Target, the antitermination protein NusG from the Bacteroidota/Chlorobiota group (possibly a single domain): MDDFGKRDWLVIRTRPRWEKKVYNQIVKGNINAFLPLITTIKKWSDRKKKVEIPMFNSYIFVNVNKLERQQAIQGTLGAMNYIFYNGRPARVSEQEINSIKISLRSPEKVRIENNLVMKGDYVEITSGPFMGMNGIITEIRGNYKLTVNLYELSMSLNIVINPNEIKKIEKPDEQ

Starting design, a 66-residue minibinder: QDPDANANFDYAGIAKAQLEIAKMSDEAADDLQDEVLRREMERNPGVSIVRVLSVLAAFSDWAKSQ

Co-folded model of the target and the binder:
Amino acid sequence: MDDFGKRDWLVIRTRPRWEKKVYNQIVKGNINAFLPLITTIKKWSDRKKKVEIPMFNSYIFVNVNKLERQQAIQGTLGAMNYIFYNGRPARVSEQEINSIKISLRSPEKVRIENNLVMKGDYVEITSGPFMGMNGIITEIRGNYKLTVNLYELSMSLNIVINPNEIKKIEKPDEQ
Amino acid sequence: QDPDANANFDYAGIAKAQLEIAKMSDEAADDLQDEVLRREMERNPGVSIVRVLSVLAAFSDWAKSQ
Repeated sequence: MDDFGKRDWLVIRTRPRWEKKVYNQIVKGNINAFLPLITTIKKWSDRKKKVEIPMFNSYIFVNVNKLERQQAIQGTLGAMNYIFYNGRPARVSEQEINSIKISLRSPEKVRIENNLVMKGDYVEITSGPFMGMNGIITEIRGNYKLTVNLYELSMSLNIVINPNEIKKIEKPDEQ
Repeated sequence: QDPDANANFDYAGIAKAQLEIAKMSDEAADDLQDEVLRREMERNPGVSIVRVLSVLAAFSDWAKSQ
């Protein structure tokens, strides 16, 4: 009760498509929240429009003490529940929050040397959720995006990543 | 020791779920996504929820392109 100053990053589940509305209500109540948004291009009629969509659908992060934890849910329409793990709210480290923020910065300054790859090259993923996995480039989408097939997964998943998230490797030997 | 480095996600199950999610209404899709999140966290004790969410988001993007 007496230690209201200690704050942890927690995860709130929101109603579908309510992430921005939940974020706005929480910050209006002076509670620290983070809604990671990614910029994408939508085709609208006969033109393209930049829009920001949640990186994680239906989830938002809040940095709360005991009092703010209750206030964030109780005072916010569209906030459904905290995500729990093993009977406790799932926590996110400050380092992880900062890593997400860094990953959302504009990549228009991607190093040119990372573009010295071509279709058929073998690569290792060097950042992101599939870090450490090997793949093969199946498509190059301009200067900033690649399609990589993660052949180590049983279903042969294709992912779209930036050239700065891979490094070229030699073709793995057959065993 | 890094639990995230040792994570063993059910990628096939995640892929199936995300294909189903892409066909569902928003509310049903959200419920299934939340169920998958909880199962993967239970399957991988100590793994970062950010890592699990990131894997789910990657498969969601993949499923939408199918």

The site on NusG combines a hydrophobic surface (including F56, Y59, I83, P129 and F130) with a polar edge around R13, R17, N57 and S58. Binder helix 2 follows that edge and reaches the hydrophobic surface, helix 3 covers much of the rest, and helix 1 lies beside target F130, L153 and M155. All structures here are predicted, and the binding outcomes are computed from their interfaces, not measured. Each round makes replacements in the baseline, the best binder so far.

## Round 1

Q: Binder L37 in helix 2 rests on target Y59 and I83, and binder A58 in helix 3 on target F130. Determine whether the L37A/A58P variant retains, exceeds or falls short of the baseline's predicted binding.

A: It falls far short and is dropped. A37 only grazes target Y59. P58 meets target F130, L157 and I159, but hydrogen bonds to target Y85 and P129 vanish elsewhere. Alanine probably leaves a gap, and proline, lacking a backbone NH, may distort the helix.

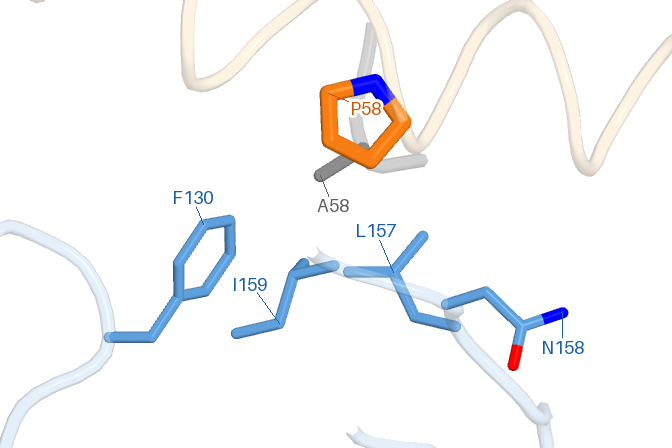
A58P beside target F130, L157 and I159, with the old side chain gray, the new one orange and target residues blue. In every panel, a dashed line is a polar contact in that particular model; only those that persist from model to model count as bonds in the text.

## Round 2

Q: Binder R38 in helix 2 sits near the similarly charged target R13, and binder S54 in helix 3 touches target P129. Determine whether predicted binding rises after R38Q and S54D.

A: No, it falls, and the baseline stands. Q38 hydrogen-bonds to the target F84 backbone and D54 meets target F56, while binder R51 loses its bond to the target P129 backbone. Placing a carboxylate against a hydrophobic surface may cost more than relieving the repulsion gains.

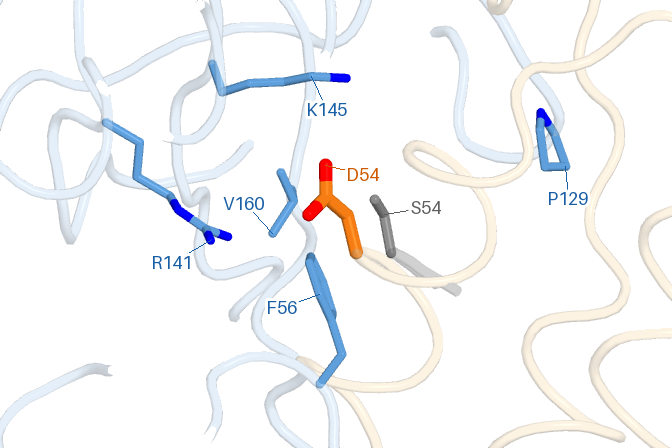
S54D with target F56, P129, R141 and K145.

## Round 3

Q: Binder D31 in helix 2 forms a salt bridge with target R13, and binder L53 in helix 3 lies against target F56 and Y59. Are D31E and L53M bad news for binding?

A: No, the predicted news is neutral, and neither is kept. E31 preserves the salt bridge, and M53 holds leucine's partners while adding target F61. Conserving charge at one position and hydrophobic bulk at the other seems sufficient.

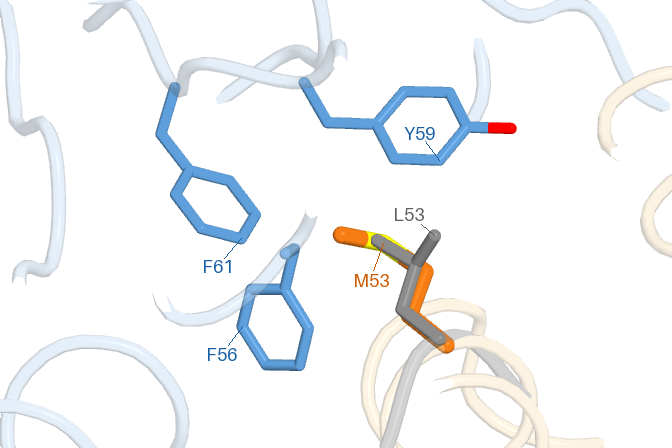
L53M with target F56, Y59 and F61.

## Round 4

Q: Binder E27 in helix 2 only brushes target P16, while binder V55 in helix 3 sits on target P129. How would you describe the impact of E27L and V55A on predicted binding?

A: Strongly negative, so both are discarded. Neither new residue keeps a lasting contact. The binder shifts, losing its packing on target L153, salt bridge to R17 and hydrogen bond to Y85. Valine may brace the binding position, though E27L could share the blame.

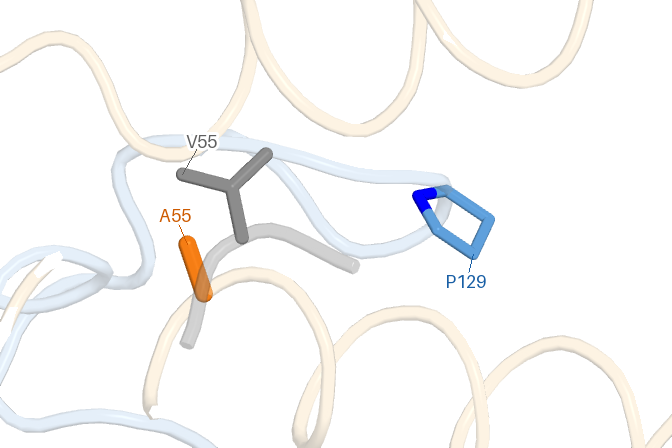
V55A with target P129.

## Round 5

Q: In helix 3, binder S54 touches target P129, and binder F59 covers target F130, M155 and L157. Does predicted binding get worse or better with S54Y and F59T?

A: Better, and this variant becomes the baseline. Y54 spans target M55, F56, I100 and P129, and binder A57 now meets target F56. T59 has no stable partner. The wider packing at 54 may outweigh the lost phenylalanine contacts, or a smaller residue at 59 may let the helix settle.

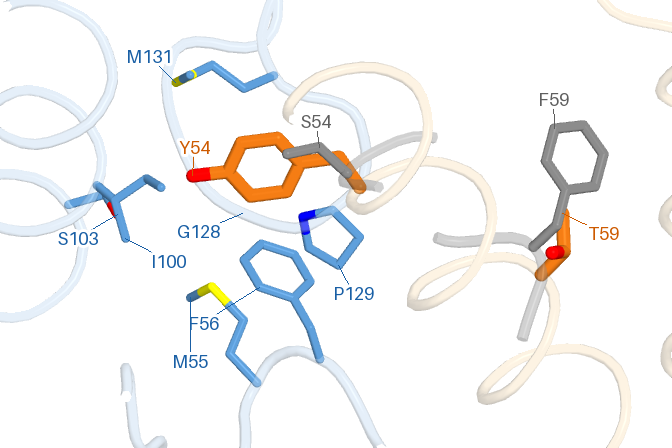
S54Y and F59T with target M55, F56, I100 and P129.

## Round 6

Q: Binder M41 in helix 2 leans on target Y85, which binder P45 in the following loop only skims. Determine whether the M41K/P45S variant retains, exceeds or falls short of the baseline's predicted binding.

A: It falls far short and is set aside. The binder cannot be placed reliably, so its new contacts are unknown. Lysine may suit the aromatic ring less well than methionine does, or losing proline may loosen the loop.

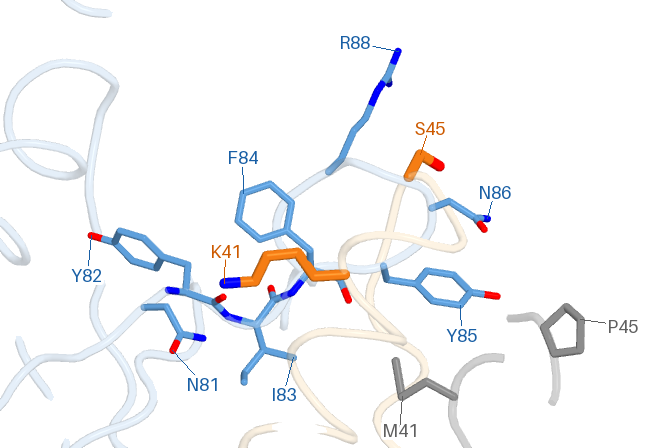
M41K and P45S, laid onto the earlier design's pose, near target I83, F84 and Y85.

## Round 7

Q: In helix 2, binder D26 touches target P16 and pairs with target R17, while binder D34 lies against target R13 in a salt bridge. Determine whether predicted binding rises after D26E and D34N.

A: No, it stays about flat, and the baseline is unchanged. E26 keeps its salt bridge and adds packing on target R17. N34 still touches target R13 but trades the salt bridge for a hydrogen bond to target Y59. Binder A57 leaves target F56. These gains and losses plausibly cancel.

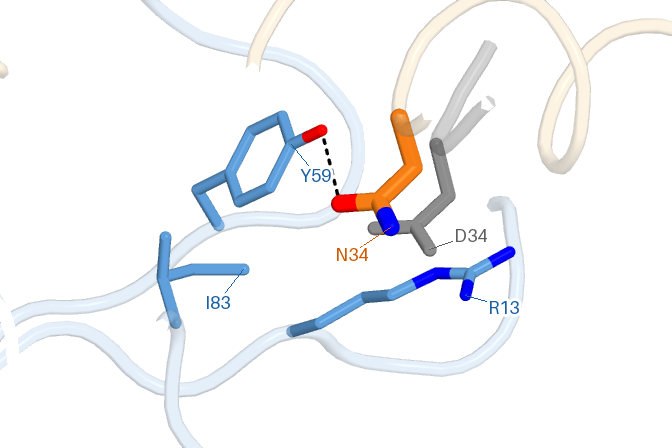
D34N with target R13, Y59 and I83.

## Round 8

Q: In helix 3, binder I49 nestles among target V11, I83 and A90, and binder L53 among target F56, Y59 and F61. Are I49W and L53I bad news for binding?

A: Yes, predicted binding suffers greatly, and neither is kept. W49 reaches target Y59 and F61 but leaves I83, and I53 loses target F61. Binder L37 and V50 also lose packing, and binder D30 its salt bridge, although binder D34 gains a hydrogen bond. Bulky tryptophan, beta-branched isoleucine or both probably upset a close fit.

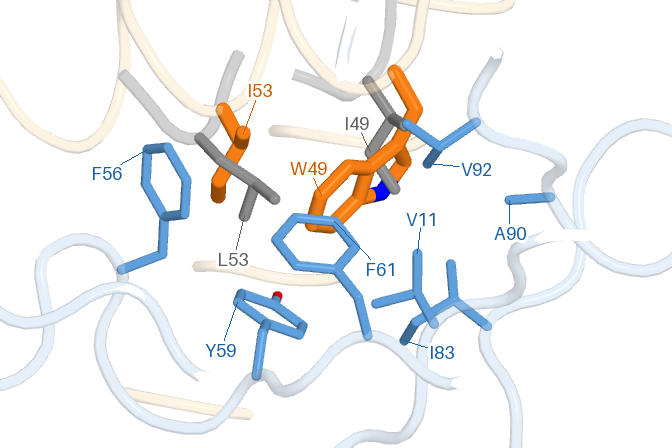
I49W and L53I with target V11, F56, Y59, F61, I83 and A90.

## Round 9

Q: Binder M41 contacts target Y85, and binder Y54 contacts target M55, F56, I100 and P129. How would you describe the impact of M41Q and Y54S on predicted binding?

A: Strongly negative, and the baseline holds. Q41 still meets target Y85, but S54 reaches only target P129. Binder A57 parts from target F56, while binder D34 gains a hydrogen bond to target Y59. Reduced packing at 54 may hurt, as may a polar amide in place of methionine.

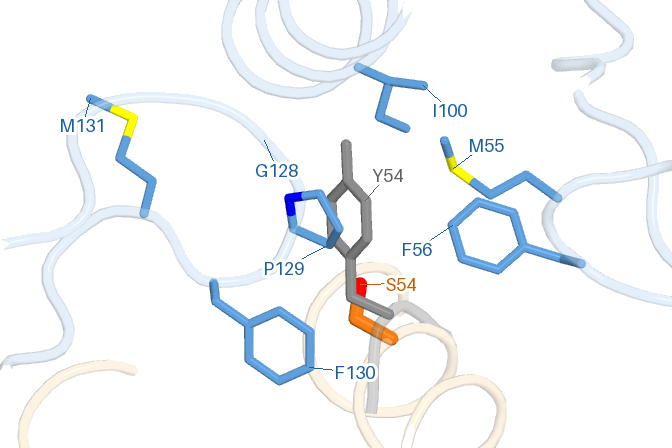
Y54S with target M55, F56, I100 and P129.

## Round 10

Q: Binder D26 engages target P16 and R17, and binder Y54 lies across target M55, F56, I100 and P129. Does predicted binding get worse or better with D26E and Y54T?

A: Most likely neither, so the baseline stays. E26 keeps the salt bridge and again packs against target R17. T54 touches only target P129, as serine does, so the ring appears dispensable here. The loss in round 9 may therefore owe much to M41Q, or threonine or E26 may supply something that variant lacks. The contacts do not settle which.

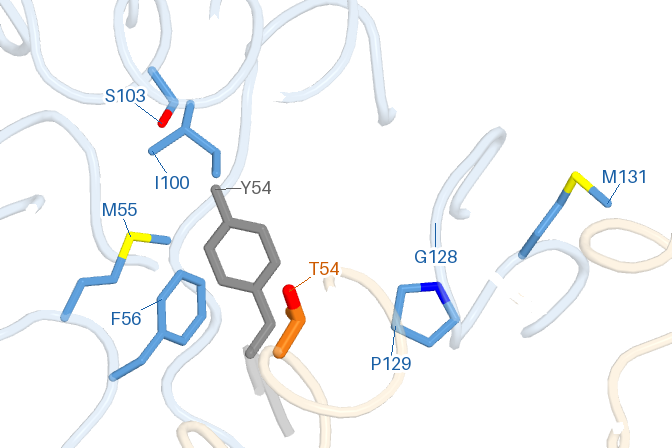
Y54T with target M55, F56, I100 and P129.

## Round 11

Q: Binder D34 forms a salt bridge with target R13, and binder A58 fits against target P129 and F130. Determine whether the D34P/A58S variant retains, exceeds or falls short of the baseline's predicted binding.

A: It falls far short and is dropped. P34 touches target R13 without a salt bridge, and the new serine meets target I159 in place of alanine's partners. Binder D26 slips off target P16, and binder D30 loses its bonds to target R13 and S58. Since round 7 tolerates an uncharged residue at 34, distortion of helix 2 by proline is a likelier cause than lost charge. A58S may contribute too.

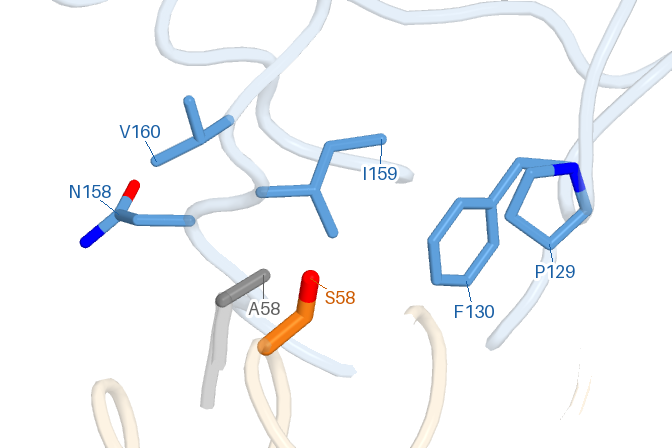
A58S with target P129, F130 and I159.

## Round 12

Q: Binder D30 in helix 2 has a salt bridge to target R13, a hydrogen bond to target S58 and packing against target P16. Binder S60 in helix 3 has no consistent partner. Determine whether predicted binding rises after D30N and S60R.

A: Yes, it rises, and both join the baseline. N30 stays on target P16 and hydrogen-bonds to target R13, S58 and the T14 backbone. R60 bonds to target N57 and the M55 backbone, and binder Q33 gains contact with target Y59. Both may help: an amide donates as well as accepts hydrogen bonds, and arginine reaches much farther than serine.

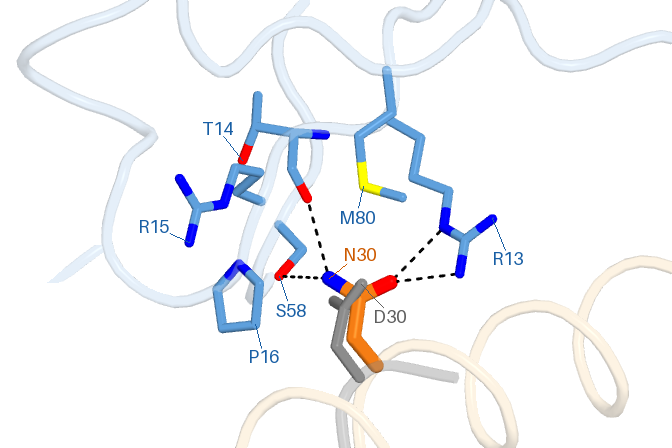
D30N with target R13, T14, P16 and S58.

## Round 13

Q: Binder N30 engages target R13, T14, P16 and S58, and binder Y54 now rests on target F56, I100 and P129. Are N30D and Y54F bad news for binding?

A: Yes, predicted binding suffers, and neither is kept. D30 regains the salt bridge to target R13 but loses the bond to the target T14 backbone. F54 keeps tyrosine's partners and adds target M55, and binder R51 gains a bond to the target M131 backbone. With packing at 54 preserved, the lost amide is the likelier cause.

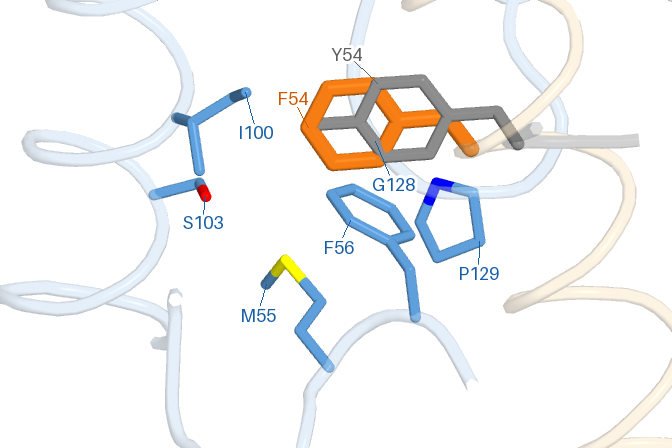
Y54F with target M55, F56, I100 and P129.

## Round 14

Q: Binder Y11 in helix 1 lies on target F130 and L153, and binder Y54 on target F56, I100 and P129. How would you describe the impact of Y11I and Y54F on predicted binding?

A: Negligible, most likely, and the baseline remains. I11 keeps only target L153, while F54 again adds target M55. Unless the effects cancel, neither the ring at 11 nor the hydroxyl at 54 matters much, which points further toward N30D in round 13.

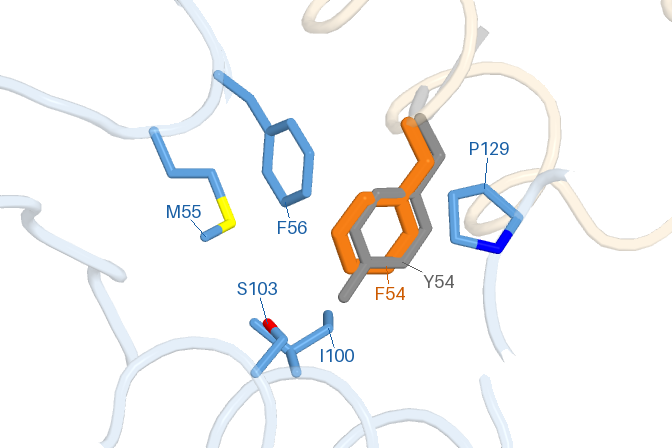
Y54F with target M55, F56, I100, S103 and P129.

## Round 15

Q: Binder D26 touches target P16 and pairs with target R17, and binder L37 presses on target Y59 and I83. Does predicted binding get worse or better with D26L and L37D?

A: Far worse, and both are discarded. No dependable bound arrangement emerges, so any explanation rests on chemistry. Leucine cannot form the salt bridge, and aspartate would bring a charge onto a hydrophobic patch.

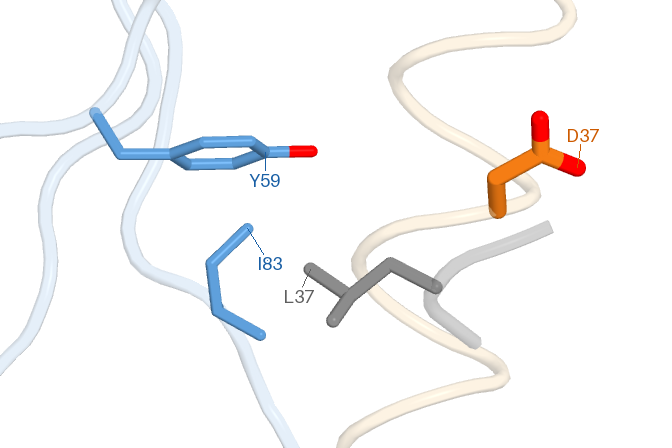
L37D, laid onto the earlier design's pose, with target Y59 and I83.

## The resulting design

The best design comes from round 12 and carries D30N, S54Y, F59T and S60R. It is predicted to bind far better than the start, with a confidently modelled interface.

Final sequence: QDPDANANFDYAGIAKAQLEIAKMSDEAANDLQDEVLRREMERNPGVSIVRVLYVLAATRDWAKSQ

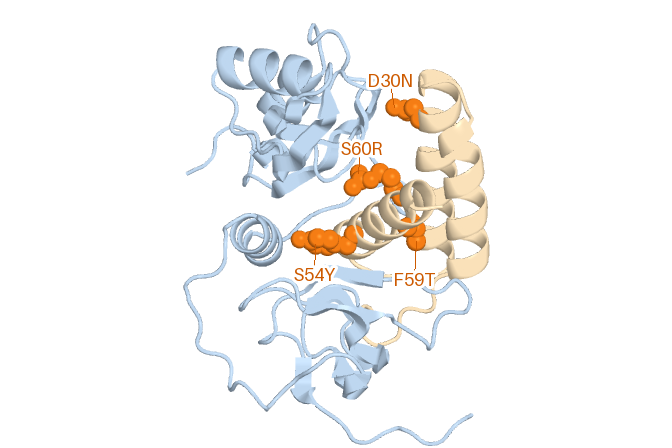
The final complex, with the target pale blue, the binder pale orange and side chains that differ from the start as orange spheres.

## What this target wants

Replacements come in pairs throughout, so preferences at single positions are inferences. The predictions favor a closely fitted hydrophobic core: binder L37, I49, V50 and L53 against the target surface around V11, F56, Y59, I83 and I100. Methionine also serves at 53. Around this core they favor keeping binder M41 on target Y85, and binder V55 and A58 near target P129 and F130. At binder position 54, tyrosine or phenylalanine gives broad packing, though threonine does about as well alongside D26E.

At the polar edge, the predictions favor hydrogen bonds that reach the target backbone, from asparagine at binder position 30 and arginine at 60. Either acid at binder position 26 can pair with target R17, and either at 31 with target R13. Binder position 34 accepts aspartate or asparagine.

The predictions disfavor variants that put proline in the interface helices, add charge at binder positions 37, 41 or 54, shrink L37 or V55, or reshape the core with tryptophan at 49 and isoleucine at 53.